# Nanobody variants against a PqqD family protein

The target was a PqqD family protein from Bacillota. Its binding site was mostly helical and brought together two stretches far apart in sequence.

Target sequence: MYDFTKPKQKTLPVKLKNGKVIVLLPPNGYVLEAISEMQSSDETEAVKNIYSVFQQLLNQNKNGFKISRNDVFSYDVEEIQDFIANEYMDFVLSIQKDPN

Starting nanobody (VHH) sequence: EVQLVESGGGLVQAGGSLRLSCAASGFTFSLYAMGWYRQAPGKQRVVVASIRDDGSTKYSNSVKGRFTISRDNAKNTVYLQMNSLKPEDTAVYYCAKVAEVPYGDSTVYFYYWGQGTQVTVSS

Co-folded model of the target and the binder:
Amino acid sequence: MYDFTKPKQKTLPVKLKNGKVIVLLPPNGYVLEAISEMQSSDETEAVKNIYSVFQQLLNQNKNGFKISRNDVFSYDVEEIQDFIANEYMDFVLSIQKDPN
Amino acid sequence: EVQLVESGGGLVQAGGSLRLSCAASGFTFSLYAMGWYRQAPGKQRVVVASIRDDGSTKYSNSVKGRFTISRDNAKNTVYLQMNSLKPEDTAVYYCAKVAEVPYGDSTVYFYYWGQGTQVTVSS
């Protein structure tokens, strides 16, 4: 039975460097807190934190995939920053602006 | 790739005017609040003015009545009109895109900064 009281959840499909396609879910509170802490940290801690943030947001997926630290350490910092600031943040904001 | 490119800075005499522009690319401009921040030598970066996606504006007390922020979503550009400039307005001015993410009763803010443009106001 279709349930009109349940809003449809937006997702973000991503193809990882290993060729695996994962479908991201919206950020949970842990991901949002991690992003906030990364921005308030000094530069040294921000570099360490970016890999943790990336791993956490990738682990919010509907496929059930577990993304390891080794999976994310193959990315350079600049490409992670670019993804988070661009595609991911557009995704996050689009959920809030148009929750349909 | 996100790019924020500020322009319009320079040297101006006290009482003069400048118009700053920030050309944005690489993101969905209409989703974000935009802002102008400034950093004087040896000081922290502070807010000057902000404009939300719905067009509402806020100004710091030190610039109210003198500065006007505006945005043109068709051109992906945000502007800062600065009038009646004072020597204390001397700073590097940064354009910022601001993601405002409500979570429960709080809001998480994510900032992305431009390279900055120098404004120098001589007495």
């Amino acid at each position: 039975m279709y349930d009109f009281t349940k809003p449809k959840q937006k997702t973000l499909p991503v193809k990882l460097k290993n060729g695996k396609v994962i479908v991201l879910l919206p950020p949970n509170g842990y991901v949002l807190e991690a992003i906030s802490e990364m921005q308030s940290s000094d530069e040294t801690e921000a570099v360490k934190n970016i890999y943790s943030v990336f791993q956490q947001l990738l682990n919010q997926n509907k496929n059930g995939f577990k993304i390891s630290r080794n999976d994310v350490f193959s990315y350079d910092v600049e490409e992670i920053q670019d993804f988070i600031a661009n595609e991911y943040m557009d995704f996050v904001l689009s959920i809030q602006k148009d929750p349909n | 790739e996100v790019q924020l490119v500020e322009s319009g800075g320079g040297l101006v005499q006290a009482g003069g005017s400048l118009r700053l522009s920030c050309a944005a690319s690489g993101f969905t401009f209409s989703l974000y609040a935009m802002g102008w921040y400034r950093q004087a030598p040896g000081k922290q970066r502070v807010v000057v003015a902000s404009i939300r996606d719905d067009g509402s504006t806020k100004y710091s007390n030190s610039v109210k009545g003198r500065f006007t922020i505006s945005r043109d979503n068709a051109k992906n550009t945000v502007y800062l009109q600065m009038n009646s400039l004072k020597p204390e307005d001397t700073a590097v001015y940064y354009c910022a895109k601001v993601a405002e993410v409500p979570y429960g009763d709080s809001t998480v803010y994510f900032y992305y900064w431009g390279q900055g443009t120098q404004v120098t106001v001589s007495s």

Residues are numbered sequentially along each chain, without an antibody numbering scheme. One stretch of the target's site ran from P27 to Q39 and the other from D82 to K97, mixing nonpolar side chains such as L32, I35, M89 and L93 with polar and charged ones.

Every structure and outcome here reflects how a predictive model saw the interface, and none was measured in a laboratory. Each round mutated the reference, meaning the best design up to that point, and was compared with it.

## Round 1: F110Y

F110Y, in CDR3, was predicted to improve binding. The phenylalanine had rested against target I35, Q39 and M89. Tyrosine kept Q39 and M89 but exchanged I35 for M38, I84 and A85, while binder V108 gained contact with target L32. The added hydroxyl formed no evident hydrogen bond, so the benefit may have come from how the ring sat in this design. The variant became the reference.

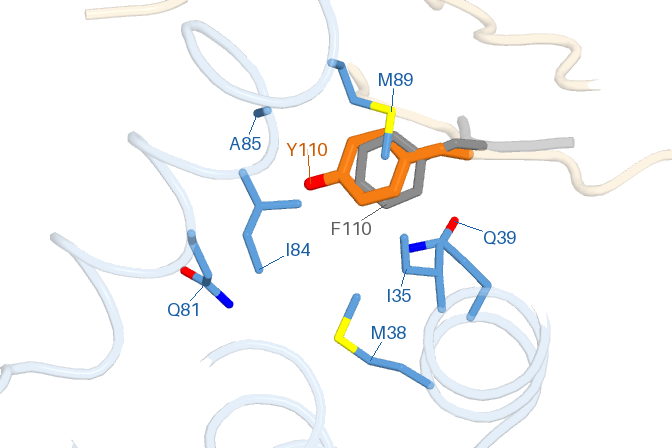
F110Y near target I35, M38, Q39, I84, A85 and M89, with the old side chain gray, the new one orange and target residues blue. The close-ups each come from a single predicted structure, whose polar contacts are dashed; the text follows the consensus of the predictions, so the two can differ.

## Round 2: V101P

With V101P in CDR3, computed binding went down sharply. Valine had made hydrophobic contact with target L32 and V92, whereas the mutant could not be placed reliably on the target. Proline restricts the backbone and removes its amide hydrogen, which may have distorted the loop. V101 was retained.

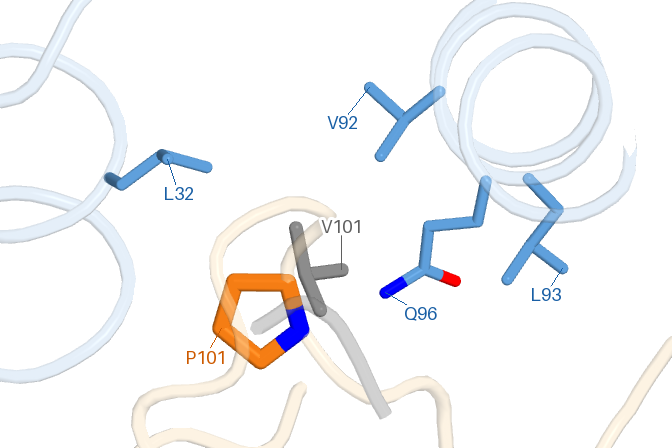
V101P with target L32, V92, L93 and Q96.

## Round 3: Y32L

The CDR1 mutation Y32L was expected to reduce affinity greatly. Tyrosine had lain against target M89 and L93 and hydrogen-bonded to both the side chain and backbone of D90. With leucine, no dependable binding arrangement emerged. Leucine is hydrophobic but has neither a flat ring nor a hydroxyl, and probably could not serve this mixed surface. The reference stood.

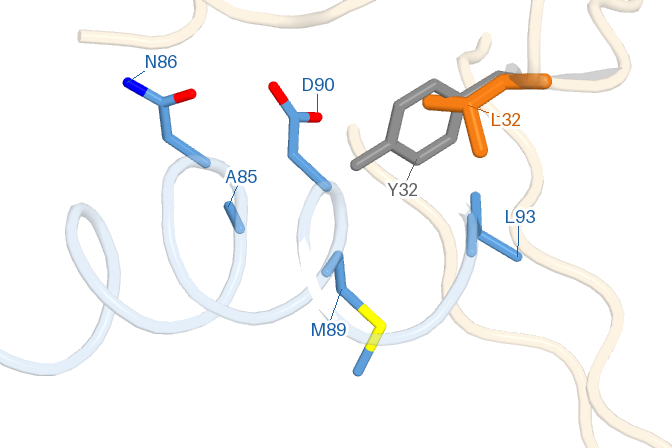
Y32L laid onto the earlier design's pose, beside target M89, D90 and L93.

## Round 4: V101I/Y103G

The CDR3 pair V101I/Y103G left predicted affinity about the same. Isoleucine kept valine's contact with target V92 and traded L32 for M89. Binder Y103 had covered target G29 and L32, but glycine only grazed L32, and binder V108 lost its contact with that leucine. Either both mutations were tolerated or their effects offset each other. Neither was carried forward.

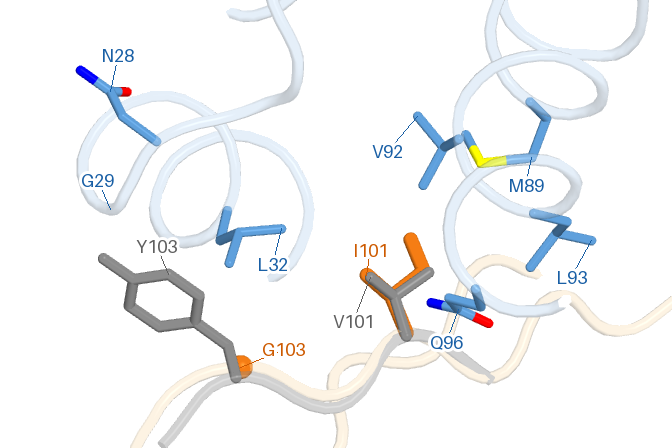
V101I/Y103G with target G29, L32, M89 and V92.

## Round 5: L31P

L31P, in CDR1, was predicted to impair binding. Leucine had reached across target D90, L93 and K97, whereas proline only brushed L93 and K97. Binder T28 also lost its hydrogen bonds to target D90, and binder A99 lost contact with L93. These wider losses suggest that proline shifted the loop as well as covering less surface. L31 stayed.

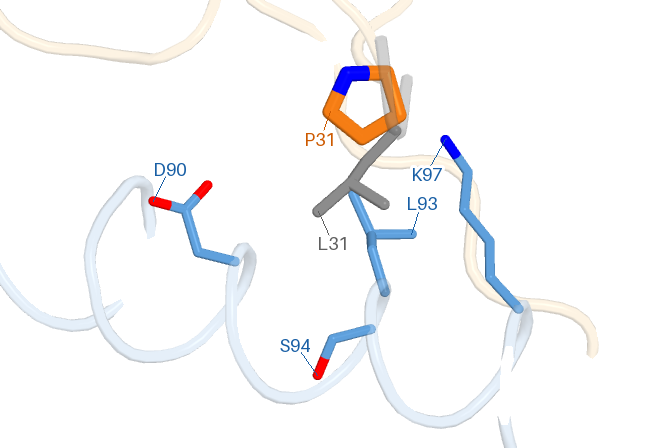
L31P with target D90, L93, S94 and K97.

## Round 6: Y32F/Y109M

Predicted affinity was far lower for Y32F/Y109M, which altered CDR1 and CDR3. No trustworthy complex was obtained. Phenylalanine preserved the ring that had met target M89 and L93 but lacked the hydroxyl for bonding to D90. Binder Y109 had only skimmed target Q39, making the missing hydroxyl at position 32 the likelier cause, though the pair did not isolate it. Both mutations were dropped.

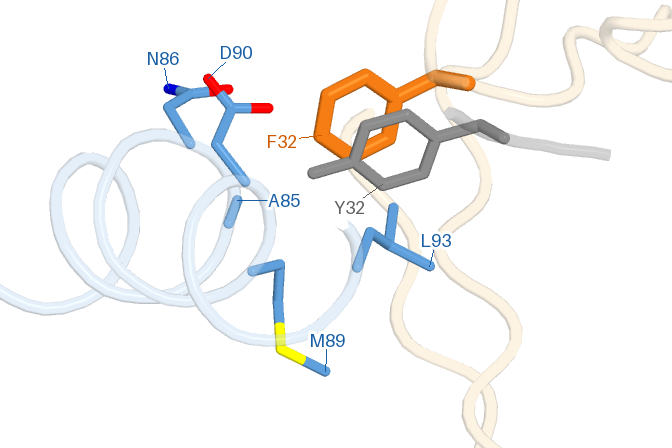
Y32F with target M89, D90 and L93.

## Round 7: G26I

G26I, in CDR1, was expected to enhance affinity. Glycine's backbone hydrogen bond to target N86 gave way to packing between isoleucine and the same residue. The binder's N-terminal contacts also changed: its E1 backbone bonded to target E78 and its Q3 to target N86, while its V2 lost contact with target A85 and N86. The gain could reflect the added side-chain surface, this rearrangement or both. G26I joined F110Y in the reference.

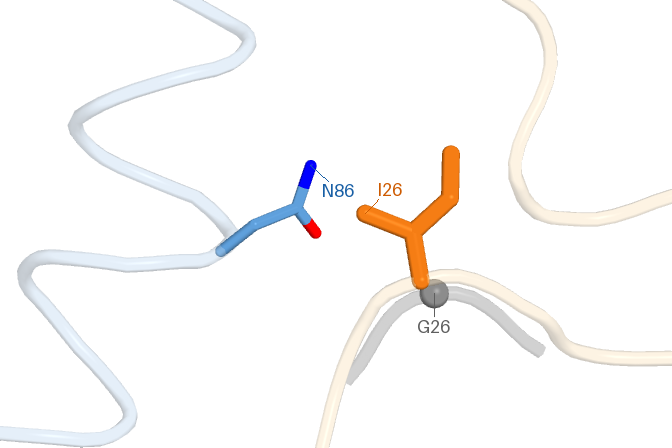
G26I beside target N86.

## Round 8: Y111H

Computed binding was essentially unchanged by Y111H in CDR3. Both residues hydrogen-bonded to target Q39 through their backbone, which plausibly explains why the side-chain swap mattered little. The reference kept Y111.

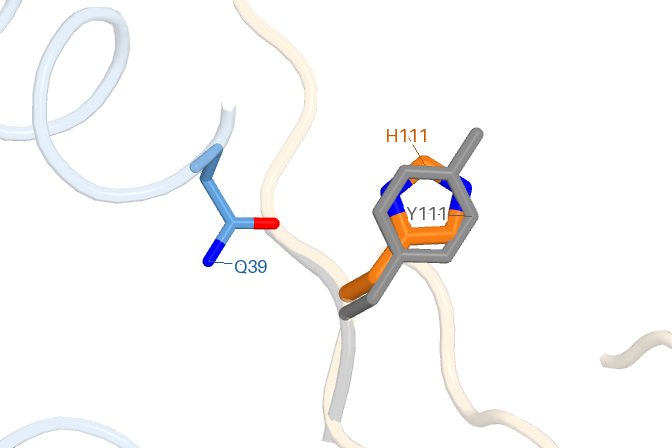
Y111H beside target Q39.

## Round 9: Y110Q

Y110Q, in CDR3, was expected to hurt binding severely. Tyrosine had nestled among target M38, Q39, I84, A85 and M89, but the glutamine variant's position on the target was uncertain. A flexible polar amide was probably a poor substitute for a broad ring on this largely nonpolar patch. The mutation was discarded.

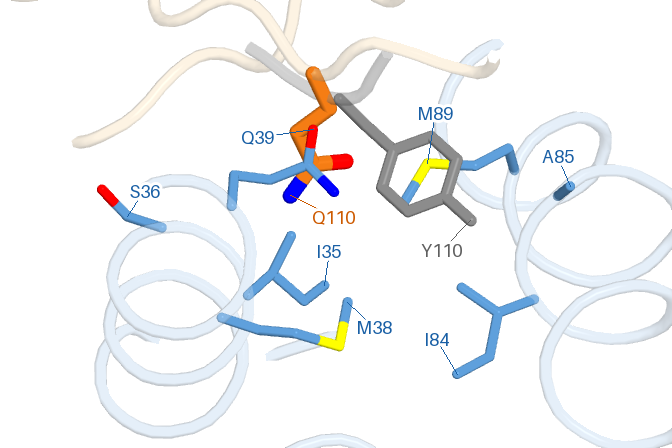
Y110Q laid onto the earlier design's pose, among target M38, Q39, I84, A85 and M89.

## Round 10: T28K

The CDR1 mutation T28K made little difference to predicted affinity. The backbone hydrogen bond to target D90 survived, while threonine's side-chain bond was replaced by simple contact. Lysine formed no salt bridge with the aspartate despite its opposite charge, so the exchange appeared roughly even. T28 was kept.

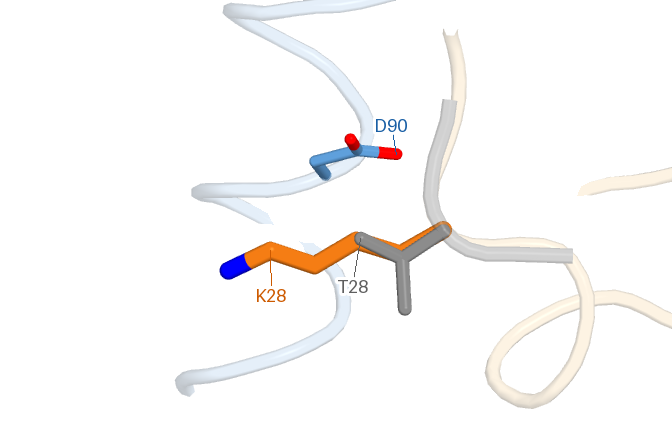
T28K beside target D90.

## Round 11: P102N

With P102N in CDR3, computed binding held about level. Asparagine maintained proline's contact with target Q96 and added a backbone hydrogen bond to it, and the backbone of binder S30 gained a bond to target K97. The contacts did not explain why these additions brought no benefit. The reference was unchanged.

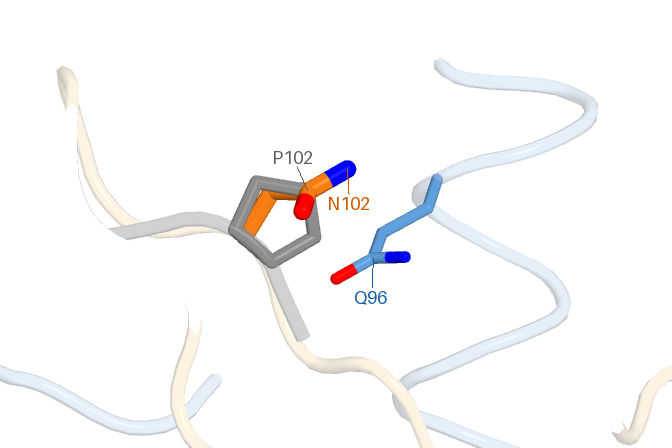
P102N beside target Q96.

## Round 12: D53E

D53E, in CDR2, was expected neither to help nor to hurt appreciably. Both acids formed a salt bridge with target K97, and the longer glutamate also leaned against that lysine. The charge pair seemed to tolerate either length. D53 remained.

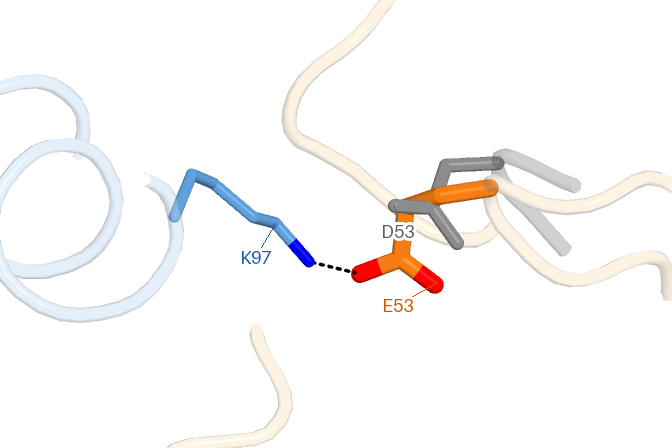
D53E beside target K97.

## Round 13: Y110T/Y111K

Computed binding went down steeply with Y110T/Y111K in CDR3. The former tyrosines had supplied a ring between the target's helical stretches and a backbone bond to target Q39, and the mutant yielded no credible docking arrangement. Rounds 8 and 9 point toward threonine being too small at position 110, although a contribution from the lysine could not be excluded. Neither mutation was adopted.

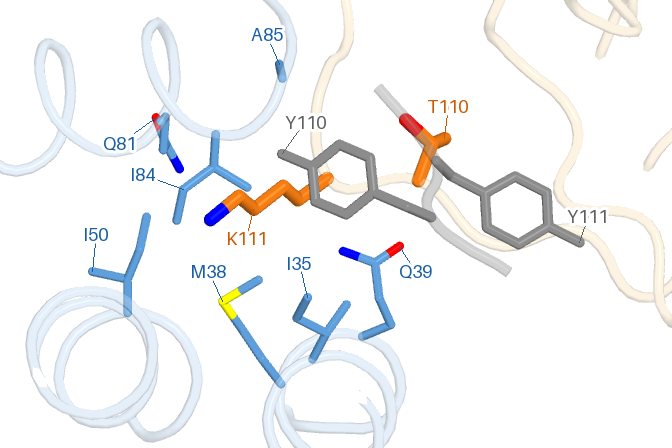
Y110T/Y111K laid onto the earlier design's pose, near target I35, M38, Q39, I84 and A85.

## Round 14: P102Y/V108Y

The CDR3 pair P102Y/V108Y was predicted to improve binding. At position 102, proline's packing against target Q96 became a backbone hydrogen bond. At position 108, valine had touched target L32, I35 and S36, whereas tyrosine lay against L32 and E33. Binder Y103 also gained contact with target N28 and a hydrogen bond to the G29 backbone.

The loop may have settled more closely against this end of the site. P102N had gained a similar backbone bond without benefit, but neither tyrosine was tested alone. Both entered the reference.

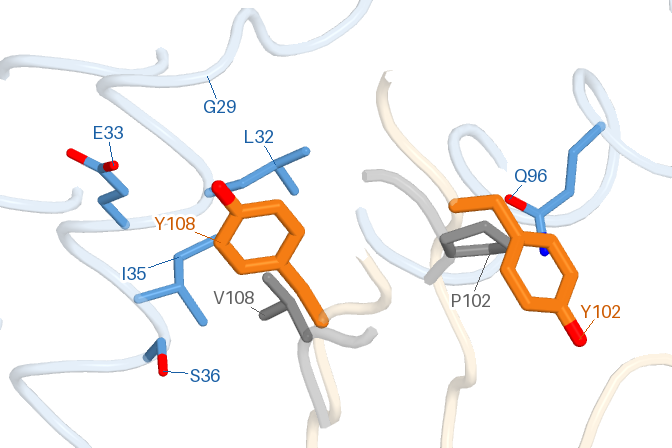
P102Y/V108Y with target G29, L32, E33, I35, S36 and Q96.

## Round 15: Y32E/K97W

Y32E/K97W, in the binder's CDR1 and CDR3, was expected to reduce affinity drastically. The variant had no reliably modelled binding mode. Glutamate removed the ring that had met target M89 and L93 and would have put a negative charge near D90. Bulky tryptophan replaced a lysine that had hydrogen-bonded to target N86 and the A85 backbone. Either change could have been responsible, and the reference stood.

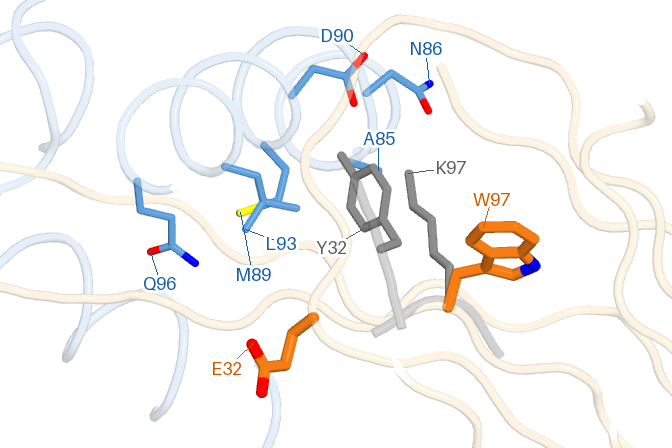
Y32E/K97W laid onto the earlier design's pose, near target A85, N86, M89, D90 and L93.

## Round 16: I26V/Y110F

Predicted affinity was higher with I26V/Y110F, in CDR1 and CDR3. The smaller valine preserved contact with target N86. Phenylalanine kept target I35, Q39 and M89 and exchanged I84 and A85 for L32 and S36.

Because round 1 had favored tyrosine, phenylalanine cannot be called generally superior at position 110. The altered CDR3 may have changed which ring fitted best, or I26V may have supplied the gain. The pair was carried forward.

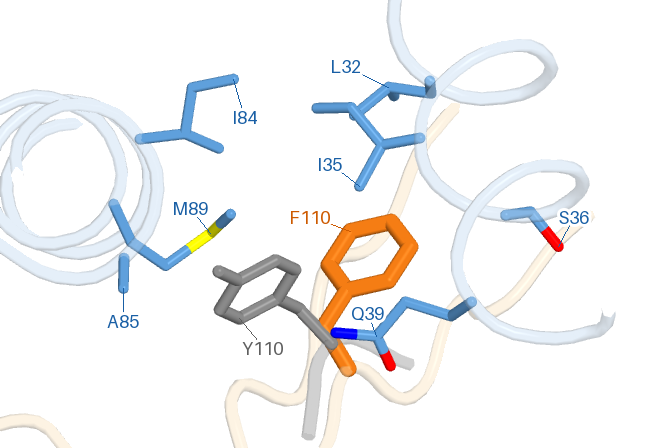
Y110F among target L32, I35, S36, Q39, I84, A85 and M89.

## G26V/P102Y/V108Y together

The round 16 variant was the best overall, with a confidently modelled interface and far higher predicted affinity than the start. Position 110 had returned to phenylalanine, leaving G26V/P102Y/V108Y as the net change.

Final sequence: EVQLVESGGGLVQAGGSLRLSCAASVFTFSLYAMGWYRQAPGKQRVVVASIRDDGSTKYSNSVKGRFTISRDNAKNTVYLQMNSLKPEDTAVYYCAKVAEVYYGDSTYYFYYWGQGTQVTVSS

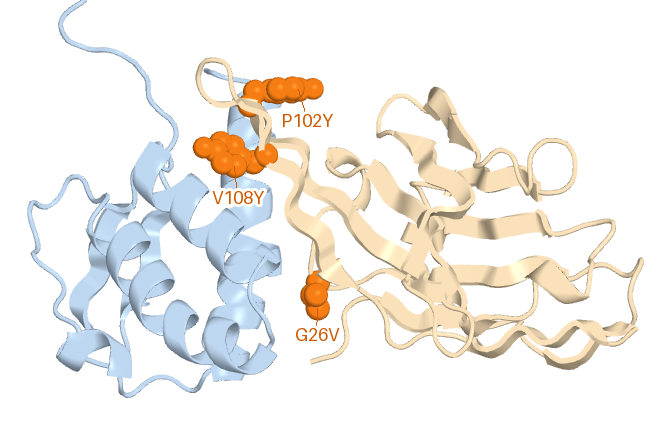
The whole final complex, with the target pale blue, the binder pale orange and side chains that differ from the start as orange spheres.

## What this target wants from a binder

The predictions favored aromatic side chains at binder positions 32 and 110. Tyrosine at 32 combined a ring for target M89 and L93 with a hydroxyl for D90. At 110, either phenylalanine or tyrosine suited the patch around target I35, Q39 and M89. Nonpolar support came from binder L31 and from V101, where isoleucine appeared tolerable alongside Y103G.

Around that core, the favored designs placed a branched aliphatic residue at binder position 26 against target N86, and carried tyrosines at 102 and 108 together, with Y108 ultimately hydrogen-bonding to target E33. They retained an acid at position 53 facing target K97, and the binder's own K97 bonded to target A85 and N86. Binder positions 28 and 111 accepted single mutations that preserved their backbone bonds.

The predictions argued against proline at binder positions 31 and 101, against nonaromatic residues at 110, and against every variant tried that gave up Y32.